Side-chain swaps in a nanobody directed at a metal-sensitive transcriptional regulator

The target was a metal-sensitive transcriptional regulator from Candidatus Dojkabacteria, possibly a single domain of it.

Target sequence: MPRKGPSTLQERLHRIEGQVRGVEKLLNNSESTEKISVQIQAIISSLESVKIEIIKKQLKEELNRSVESVESLIDKIK

Starting nanobody, numbered sequentially like the target: QVQLQESGGGLVQAGGSLRLSCAASGRLSGLDLVGWYRQAPGKERELVATITSDGFTNYADSVRGRFTIARDNAKNTVYLQMNSLNPEDTAVYYCNALRWTRDGDLDGLYWGQGTQVTVSS

Modelled complex:
Amino acid sequence: MPRKGPSTLQERLHRIEGQVRGVEKLLNNSESTEKISVQIQAIISSLESVKIEIIKKQLKEELNRSVESVESLIDKIK
Amino acid sequence: QVQLQESGGGLVQAGGSLRLSCAASGRLSGLDLVGWYRQAPGKERELVATITSDGFTNYADSVRGRFTIARDNAKNTVYLQMNSLNPEDTAVYYCNALRWTRDGDLDGLYWGQGTQVTVSS
């Protein structure tokens, strides 16, 4: 299935959940320590990206509220 | 099978810049996560930066603000722009990529051969 626009935070977290289960399978199959370690590092990196995106979203919402407040004050000036 | 080939390493003075390239023999767009690791003499290999297929980036704290990872799917290449280099950045830099199935199982794991970066004072 072709990739569409940017994934939602919920979709990204859902994929990470599956990737964690994939690590469990690697452990059960006695896969190499290197393969398991790199996979875990990738999951950590993915979670860090989600955290940063949550912070960015919160900052954008605060900025937008500030802009709307200023616009409202300007509209009151005649 | 995907093969990764790094280039762009070399000797640079402290404060200088380098851009590393990682060319993929297969389709870069089919790789879920591409990144750079480095290994300094006497140290373990450490993560430097990653970029997802969606373009989300992550960086080690030691390089945040100095290094930038970017991907160009049309050229099948991932870049690491390294600015404000210091001797602590001296290492062999490795390109790494992985692919997951839709269920989250590891479907492919690939390493490049590495490129040497040496930063002199």
């Amino acid at each position: 299935m072709p990739r569409k626009g940017p994934s939602t935070l919920q979709e990204r977290l859902h994929r990470i959940e599956g990737q964690v289960r994939g690590v469990e399978k690697l452990l059960n199959n006695s896969e190499s320590t290197e393969k398991i370690s790199v996979q875990i590092q990738a999951i950590i990196s993915s979670l860090e990206s989600v955290k940063i995106e949550i912070i960015k979203k919160q900052l954008k919402e605060e900025l937008n509220r500030s802009v709307e407040s200023v616009e409202s004050l300007i509209d009151k000036i005649k | 099978q995907v093969q990764l080939q790094e280039s762009g390493g070399g000797l640079v003075q402290a404060g200088g810049s380098l851009r590393l390239s990682c060319a993929a023999s297969g389709r870069l767009s089919g790789l879920d996560l591409v990144g750079w690791y480095r290994q300094a003499p006497g140290k373990e290999r450490e993560l430097v930066a990653t970029i997802t297929s969606d373009g989300f980036t992550n960086y080690a704290d030691s390089v945040r603000g100095r290094f930038t990872i970017a991907r160009d799917n049309a050229k099948n290449t991932v870049y690491l722009q390294m600015n404000s280099l210091n001797p602590e950045d001296t290492a062999v830099y490795y390109c790494n990529a992985l692919r997951w199935t839709r269920d989250g199982d590891l479907d492919g794991l690939y390493w490049g051969q590495g490129t040497q970066v040496t930063v002199s004072s």

All structures and binding effects described here were computed, and would need experiments to confirm them.

The first round made the swap G108→P in the binder's CDR3, where glycine had no stable target contact. Predicted affinity slipped, and the parent sequence, meaning the best design so far, was kept. The variant could not be placed reliably on the target, perhaps because proline restricted a backbone that needed glycine's freedom.

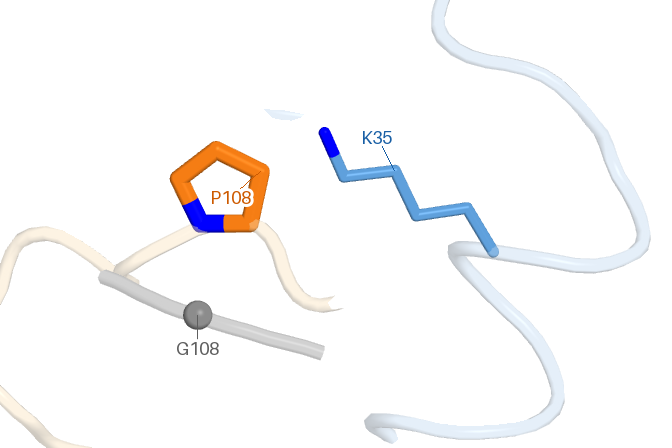
G108→P near target K35, with the old side chain gray, the new one orange and the target's residues blue. Only one of the repeated predictions is pictured each time, with dashes for its possible hydrogen bonds; some don't hold up in repeat predictions, and the text doesn't count them.

Next came L109→V, shortening a CDR3 side chain that lay against target K35. With valine in place, the target was predicted to be engaged less well than by the parent sequence. No dependable pose emerged, but valine may have been too short to reach the lysine's hydrocarbon stem.

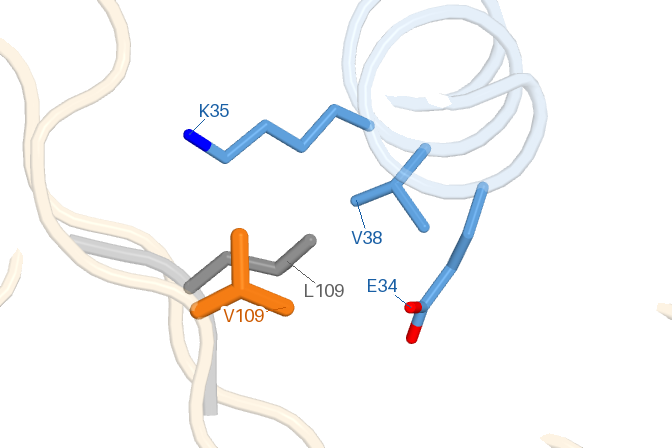
L109→V with target E34, K35 and V38.

In CDR2, S53→A removed a hydroxyl from a residue that only grazed target R3. Binding was expected to be comparable, and the swap was not adopted. Alanine made no lasting contact, suggesting that the hydroxyl had contributed little.

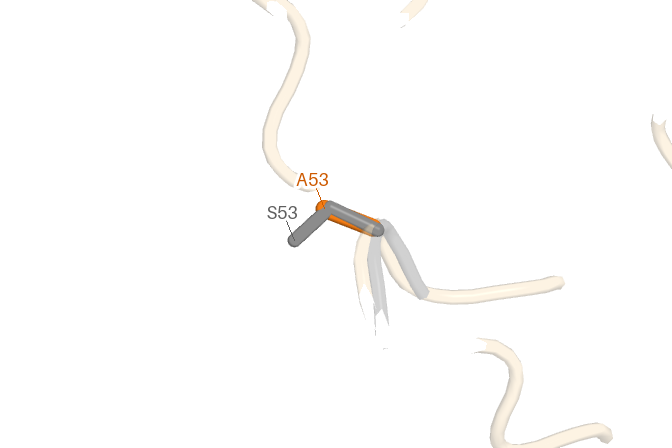
S53→A, with the old binder laid onto the new pose and no target residue close enough to draw.

Round four combined F56→Y in CDR2 with D103→S in CDR3. The phenylalanine had rested on target R12, and the aspartate had brushed target G18. Computationally, this binder bound comparably to the parent sequence, which was retained. Y56 lay against target S45, E48 and S49, while S103 skimmed G18 and Q19, a rearrangement with no evident net benefit.

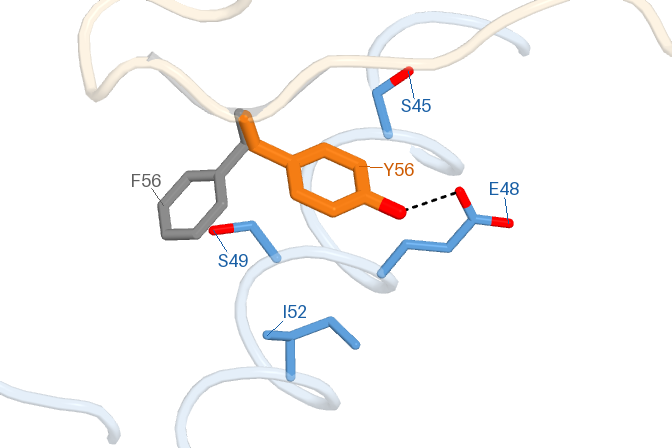
F56→Y with target S45, E48, S49 and I52, the old binder laid onto the new pose.

D103→E was then paired with L106→V, which replaced a CDR3 leucine touching target K35 and Q39. Modelled affinity fell, and both were dropped. The pose was uncertain, and the cost of the shorter valine could not be separated from that of the longer glutamate.

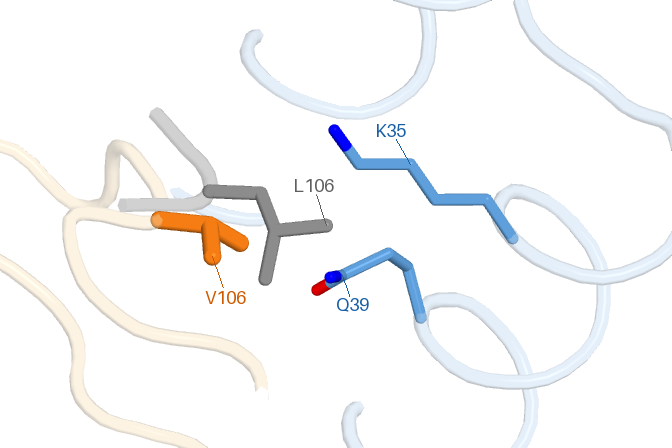
L106→V with target K35 and Q39.

Round six introduced W100→R and L109→D into CDR3. The tryptophan had covered target Q19, Q39 and A42 and hydrogen-bonded to Q39, while the leucine had met K35. The target was predicted to be held less well than by the parent sequence, which stood. No clear pose was found, although trading two hydrophobic side chains for charged ones plausibly sacrificed packing.

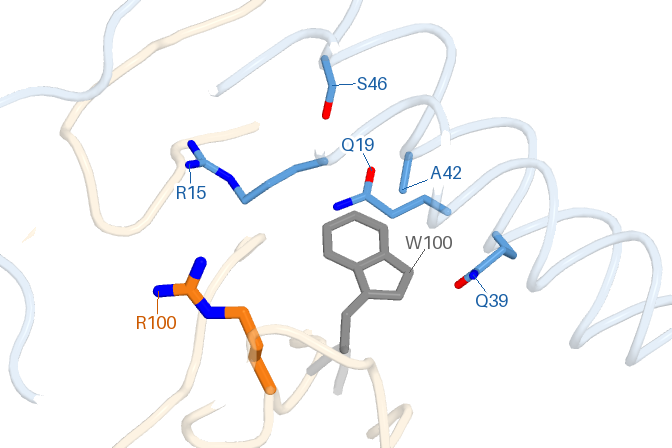
W100→R with target R15, Q19, Q39, A42 and S46, the variant laid onto the earlier design's pose.

S53→Y and L106→I followed, at the binder positions beside target R3 and against target K35 and Q39, respectively. Binding was expected to be poorer, and neither was kept. Without a trustworthy pose, either the bulk of tyrosine or isoleucine's branching near the backbone could have been responsible.

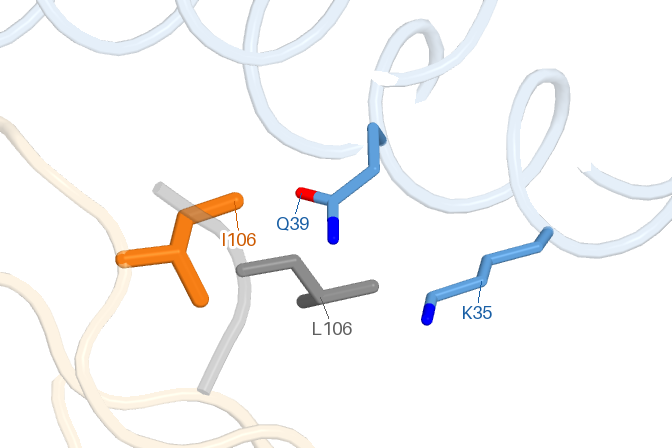
L106→I with target K35 and Q39.

Round eight joined G30→S, at a CDR1 position with no regular target contact, to F56→Y, at the ring resting on target R12. Computationally, the variant bound about as well as the parent sequence and did not replace it. S30 stayed free of steady contacts, while Y56 touched target R12, S49 and E53 and hydrogen-bonded to E53. The binder's W100 lost its packing on Q39, possibly offsetting these gains.

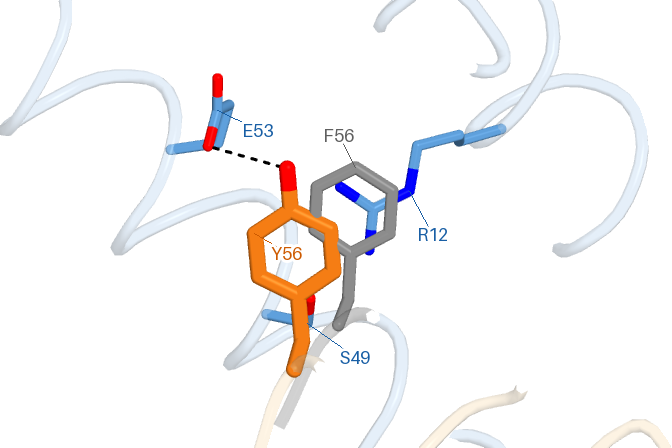
F56→Y with target R12, S49 and E53.

W100→Y was then made alone, replacing the large ring that spanned target Q19, Q39 and A42. Predicted affinity climbed, and this variant became the parent sequence. Y100 kept Q19 and A42, and its backbone hydrogen-bonded to target R15, as did that of binder T101. The binder's D32 gained a salt bridge to R15 and its L33 reached Q41, while D105 lost a salt bridge to target K25 and L106 left K35. The smaller ring may have let the loop settle toward R15.

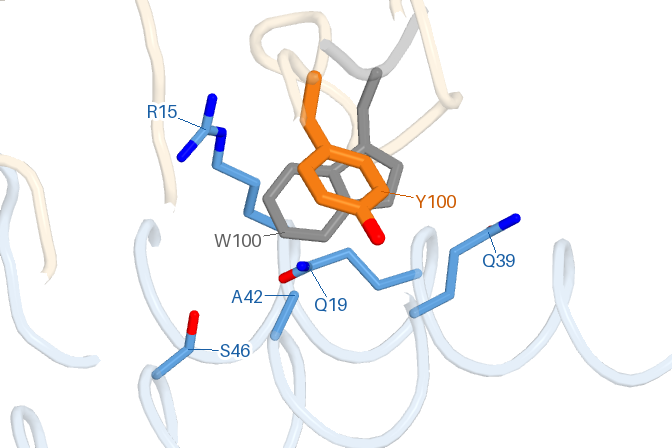
W100→Y with target R15, Q19, Q39, A42 and S46.

In CDR1, L33→V shortened a side chain lying on target Q41 and A42. The target was predicted to be engaged equally well, and leucine was retained. Valine touched only A42, and the binder's Y100 lost that residue, but binder T50 gained a hydrogen bond to target S45, perhaps in compensation.

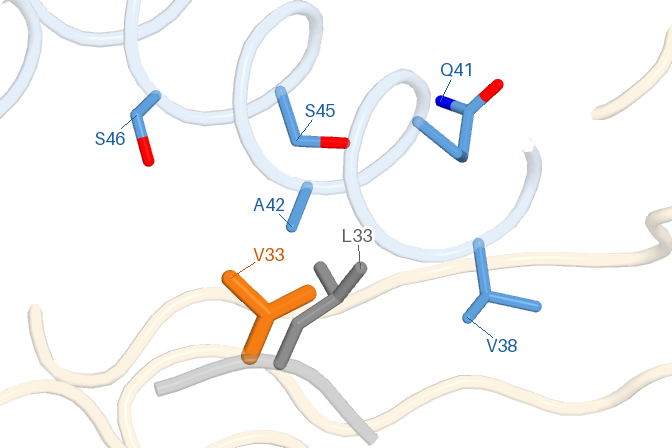
L33→V with target V38, Q41, A42, S45 and S46.

Round eleven combined R102→I and L106→I in CDR3. The arginine had formed a salt bridge with target E11, and the leucine had rested on target Q39. Binding was expected to be far poorer, and the pair was discarded. No reliable pose resulted. Isoleucine could not have kept the salt bridge, but L106→I had appeared in a losing pair before, so neither swap could be singled out.

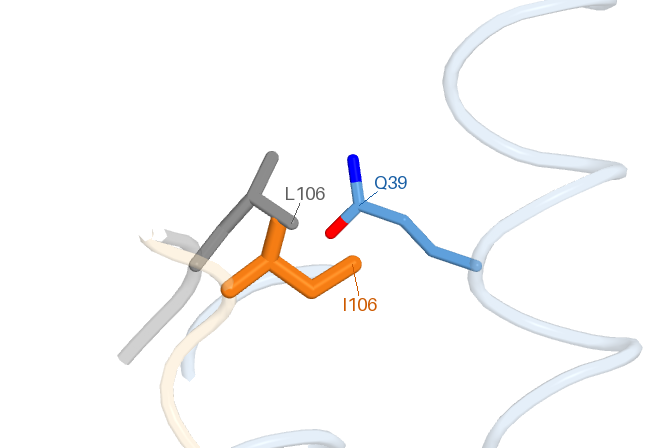
L106→I with target Q39, the variant laid onto the earlier design's pose.

D32→N was next tried with F56→Y. The aspartate had paired with target R15, and in this parent sequence the phenylalanine lay on target S49 and I52. Computationally, the variant bound more favorably, and both swaps were carried forward. N32 only grazed R15, while Y56 kept the ring's contacts and added packing and a hydrogen bond to target E48. The binder's Y100 and T101 lost their backbone bonds to R15, but Y100 now packed against it, and D103 hydrogen-bonded to target H14. A ring bearing a hydroxyl seemed suited to this partly polar helix face, yet F56→Y had brought no gain in earlier pairs, so the credit belonged to the combination.

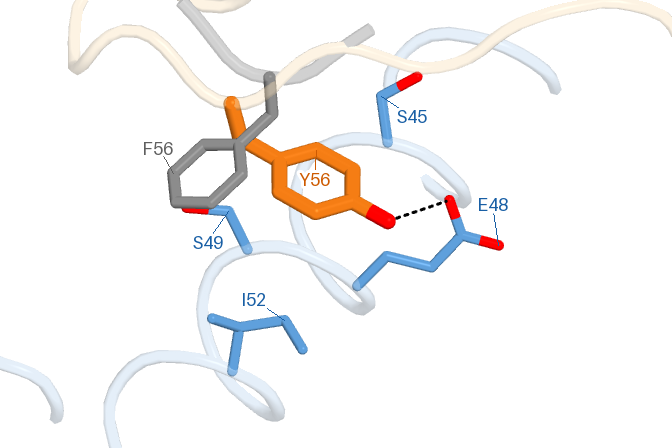
F56→Y with target S45, E48, S49 and I52.

L109→F enlarged a binder side chain that now sat on target V38. Modelled affinity was preserved, and the parent sequence went unchanged. The ring reached both K35 and V38, but the binder's L106 lost Q39, so one contact may simply have replaced another.

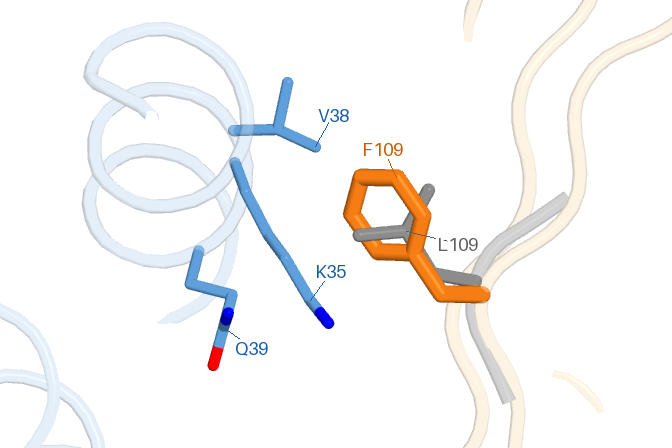
L109→F with target K35, V38 and Q39.

Round fourteen coupled the same L109→F, over target V38, with T52→L, at a CDR2 threonine touching target S45. The target was predicted to be engaged better, and both swaps entered the parent sequence. F109 again covered K35 and V38, L52 stayed on S45, and the binder's Y56 also reached S45. Packing was lost between binder L33 and Q41, Y100 and A42, and L106 and Q39. Because L109→F alone had been neutral, the gain pointed to L52, at least alongside F109; leucine may have filled the space over the small serine more fully.

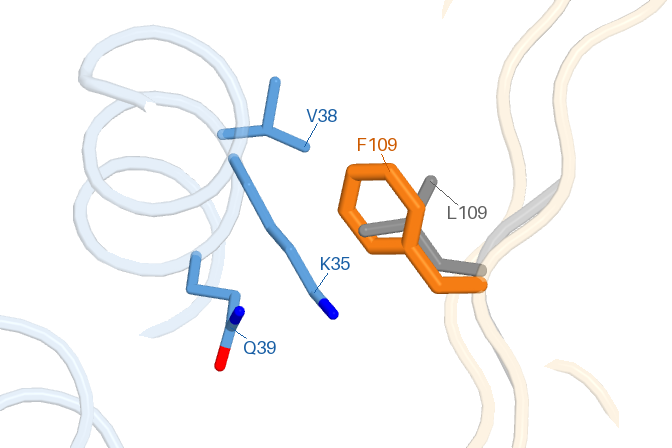
L109→F with target K35, V38 and Q39.

L52→F then put a ring in place of the binder leucine on target S45. Binding was expected to be much poorer, and leucine stayed. The variant had no convincing pose, possibly because a rigid ring did not fit against the helix there.

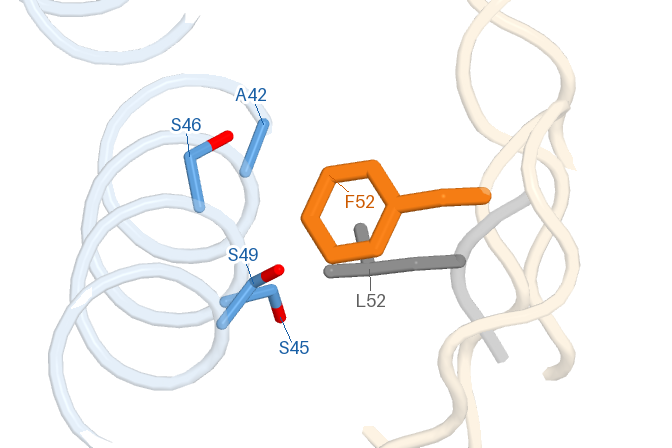
L52→F with target A42, S45, S46 and S49.

L52→W placed a still larger ring at the same contact with target S45. Computationally, this binder bound far less favorably than the parent sequence and was set aside. W52 lay on target R15 and Q19 instead. The binder's Y100 gained hydrogen bonds to Q19 and Q39 and packing on Q39, but D54 lost its bond to S49, and Y56 lost its packing on S45 and its bond to E48. Excess bulk had probably loosened CDR2 from the helix.

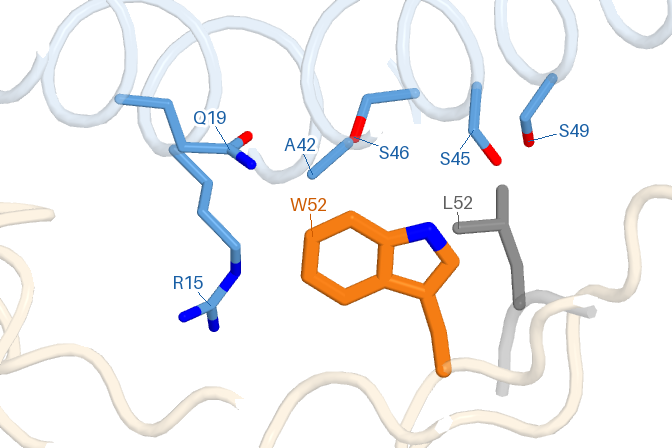
L52→W with target R15, Q19, A42, S45, S46 and S49.

V34→L altered a CDR1 residue with no persistent target contact. Predicted affinity was maintained, and the swap was not taken up. Leucine made no steady contact either, which probably explained the indifference.

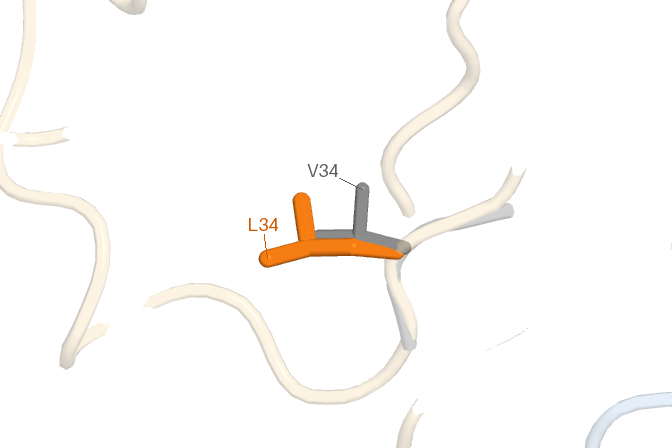
V34→L, with no target residue close enough to draw.

The best design overall was therefore that of round fourteen, carrying D32→N, T52→L, F56→Y, W100→Y and L109→F. It was predicted to bind far better than the starting nanobody, although its modelled interface was only moderately certain.

Final sequence: QVQLQESGGGLVQAGGSLRLSCAASGRLSGLNLVGWYRQAPGKERELVATILSDGYTNYADSVRGRFTIARDNAKNTVYLQMNSLNPEDTAVYYCNALRYTRDGDLDGFYWGQGTQVTVSS

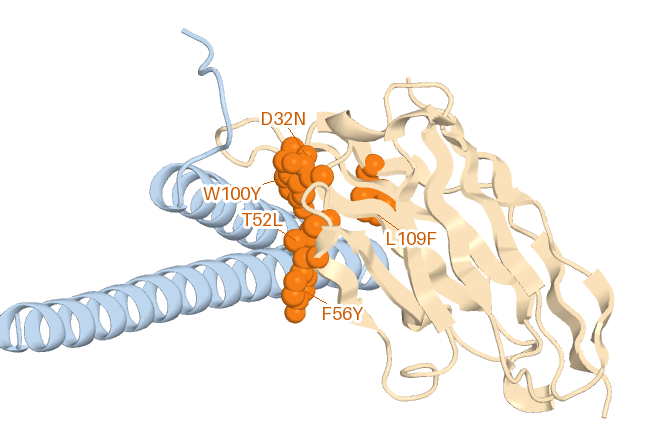
The whole final complex, with the target pale blue, the binder pale orange and side chains that differ from the start as orange spheres.

The predictions favored a binder that covered the target's helical surface from E34 to I52 with hydrophobic and aromatic side chains of fitting size. In CDR2, this meant leucine at 52 over target S45, and tyrosine at 56, adopted together with N32, along S45, E48, S49 and I52. In CDR3, it meant tyrosine rather than tryptophan at 100, against target Q19, and leucine or phenylalanine at 109, near K35 and V38. The binder's L33, Y37, L47, L98 and W111 completed the packing between target E34 and A42. Polar links joined binder R45 to target E34, D54 to R12 and S49, D103 to H14, and the G104 backbone to that of Q19.

The predictions disfavored phenylalanine or tryptophan at binder position 52 most clearly, along with proline at 108 and valine at 109. Charged residues at 100 and 109, loss of R102, and valine or isoleucine at 106 also warranted caution, though each was seen only in a paired swap. Modest changes at 30, 33, 34 and 53 appeared tolerated but offered no predicted gain.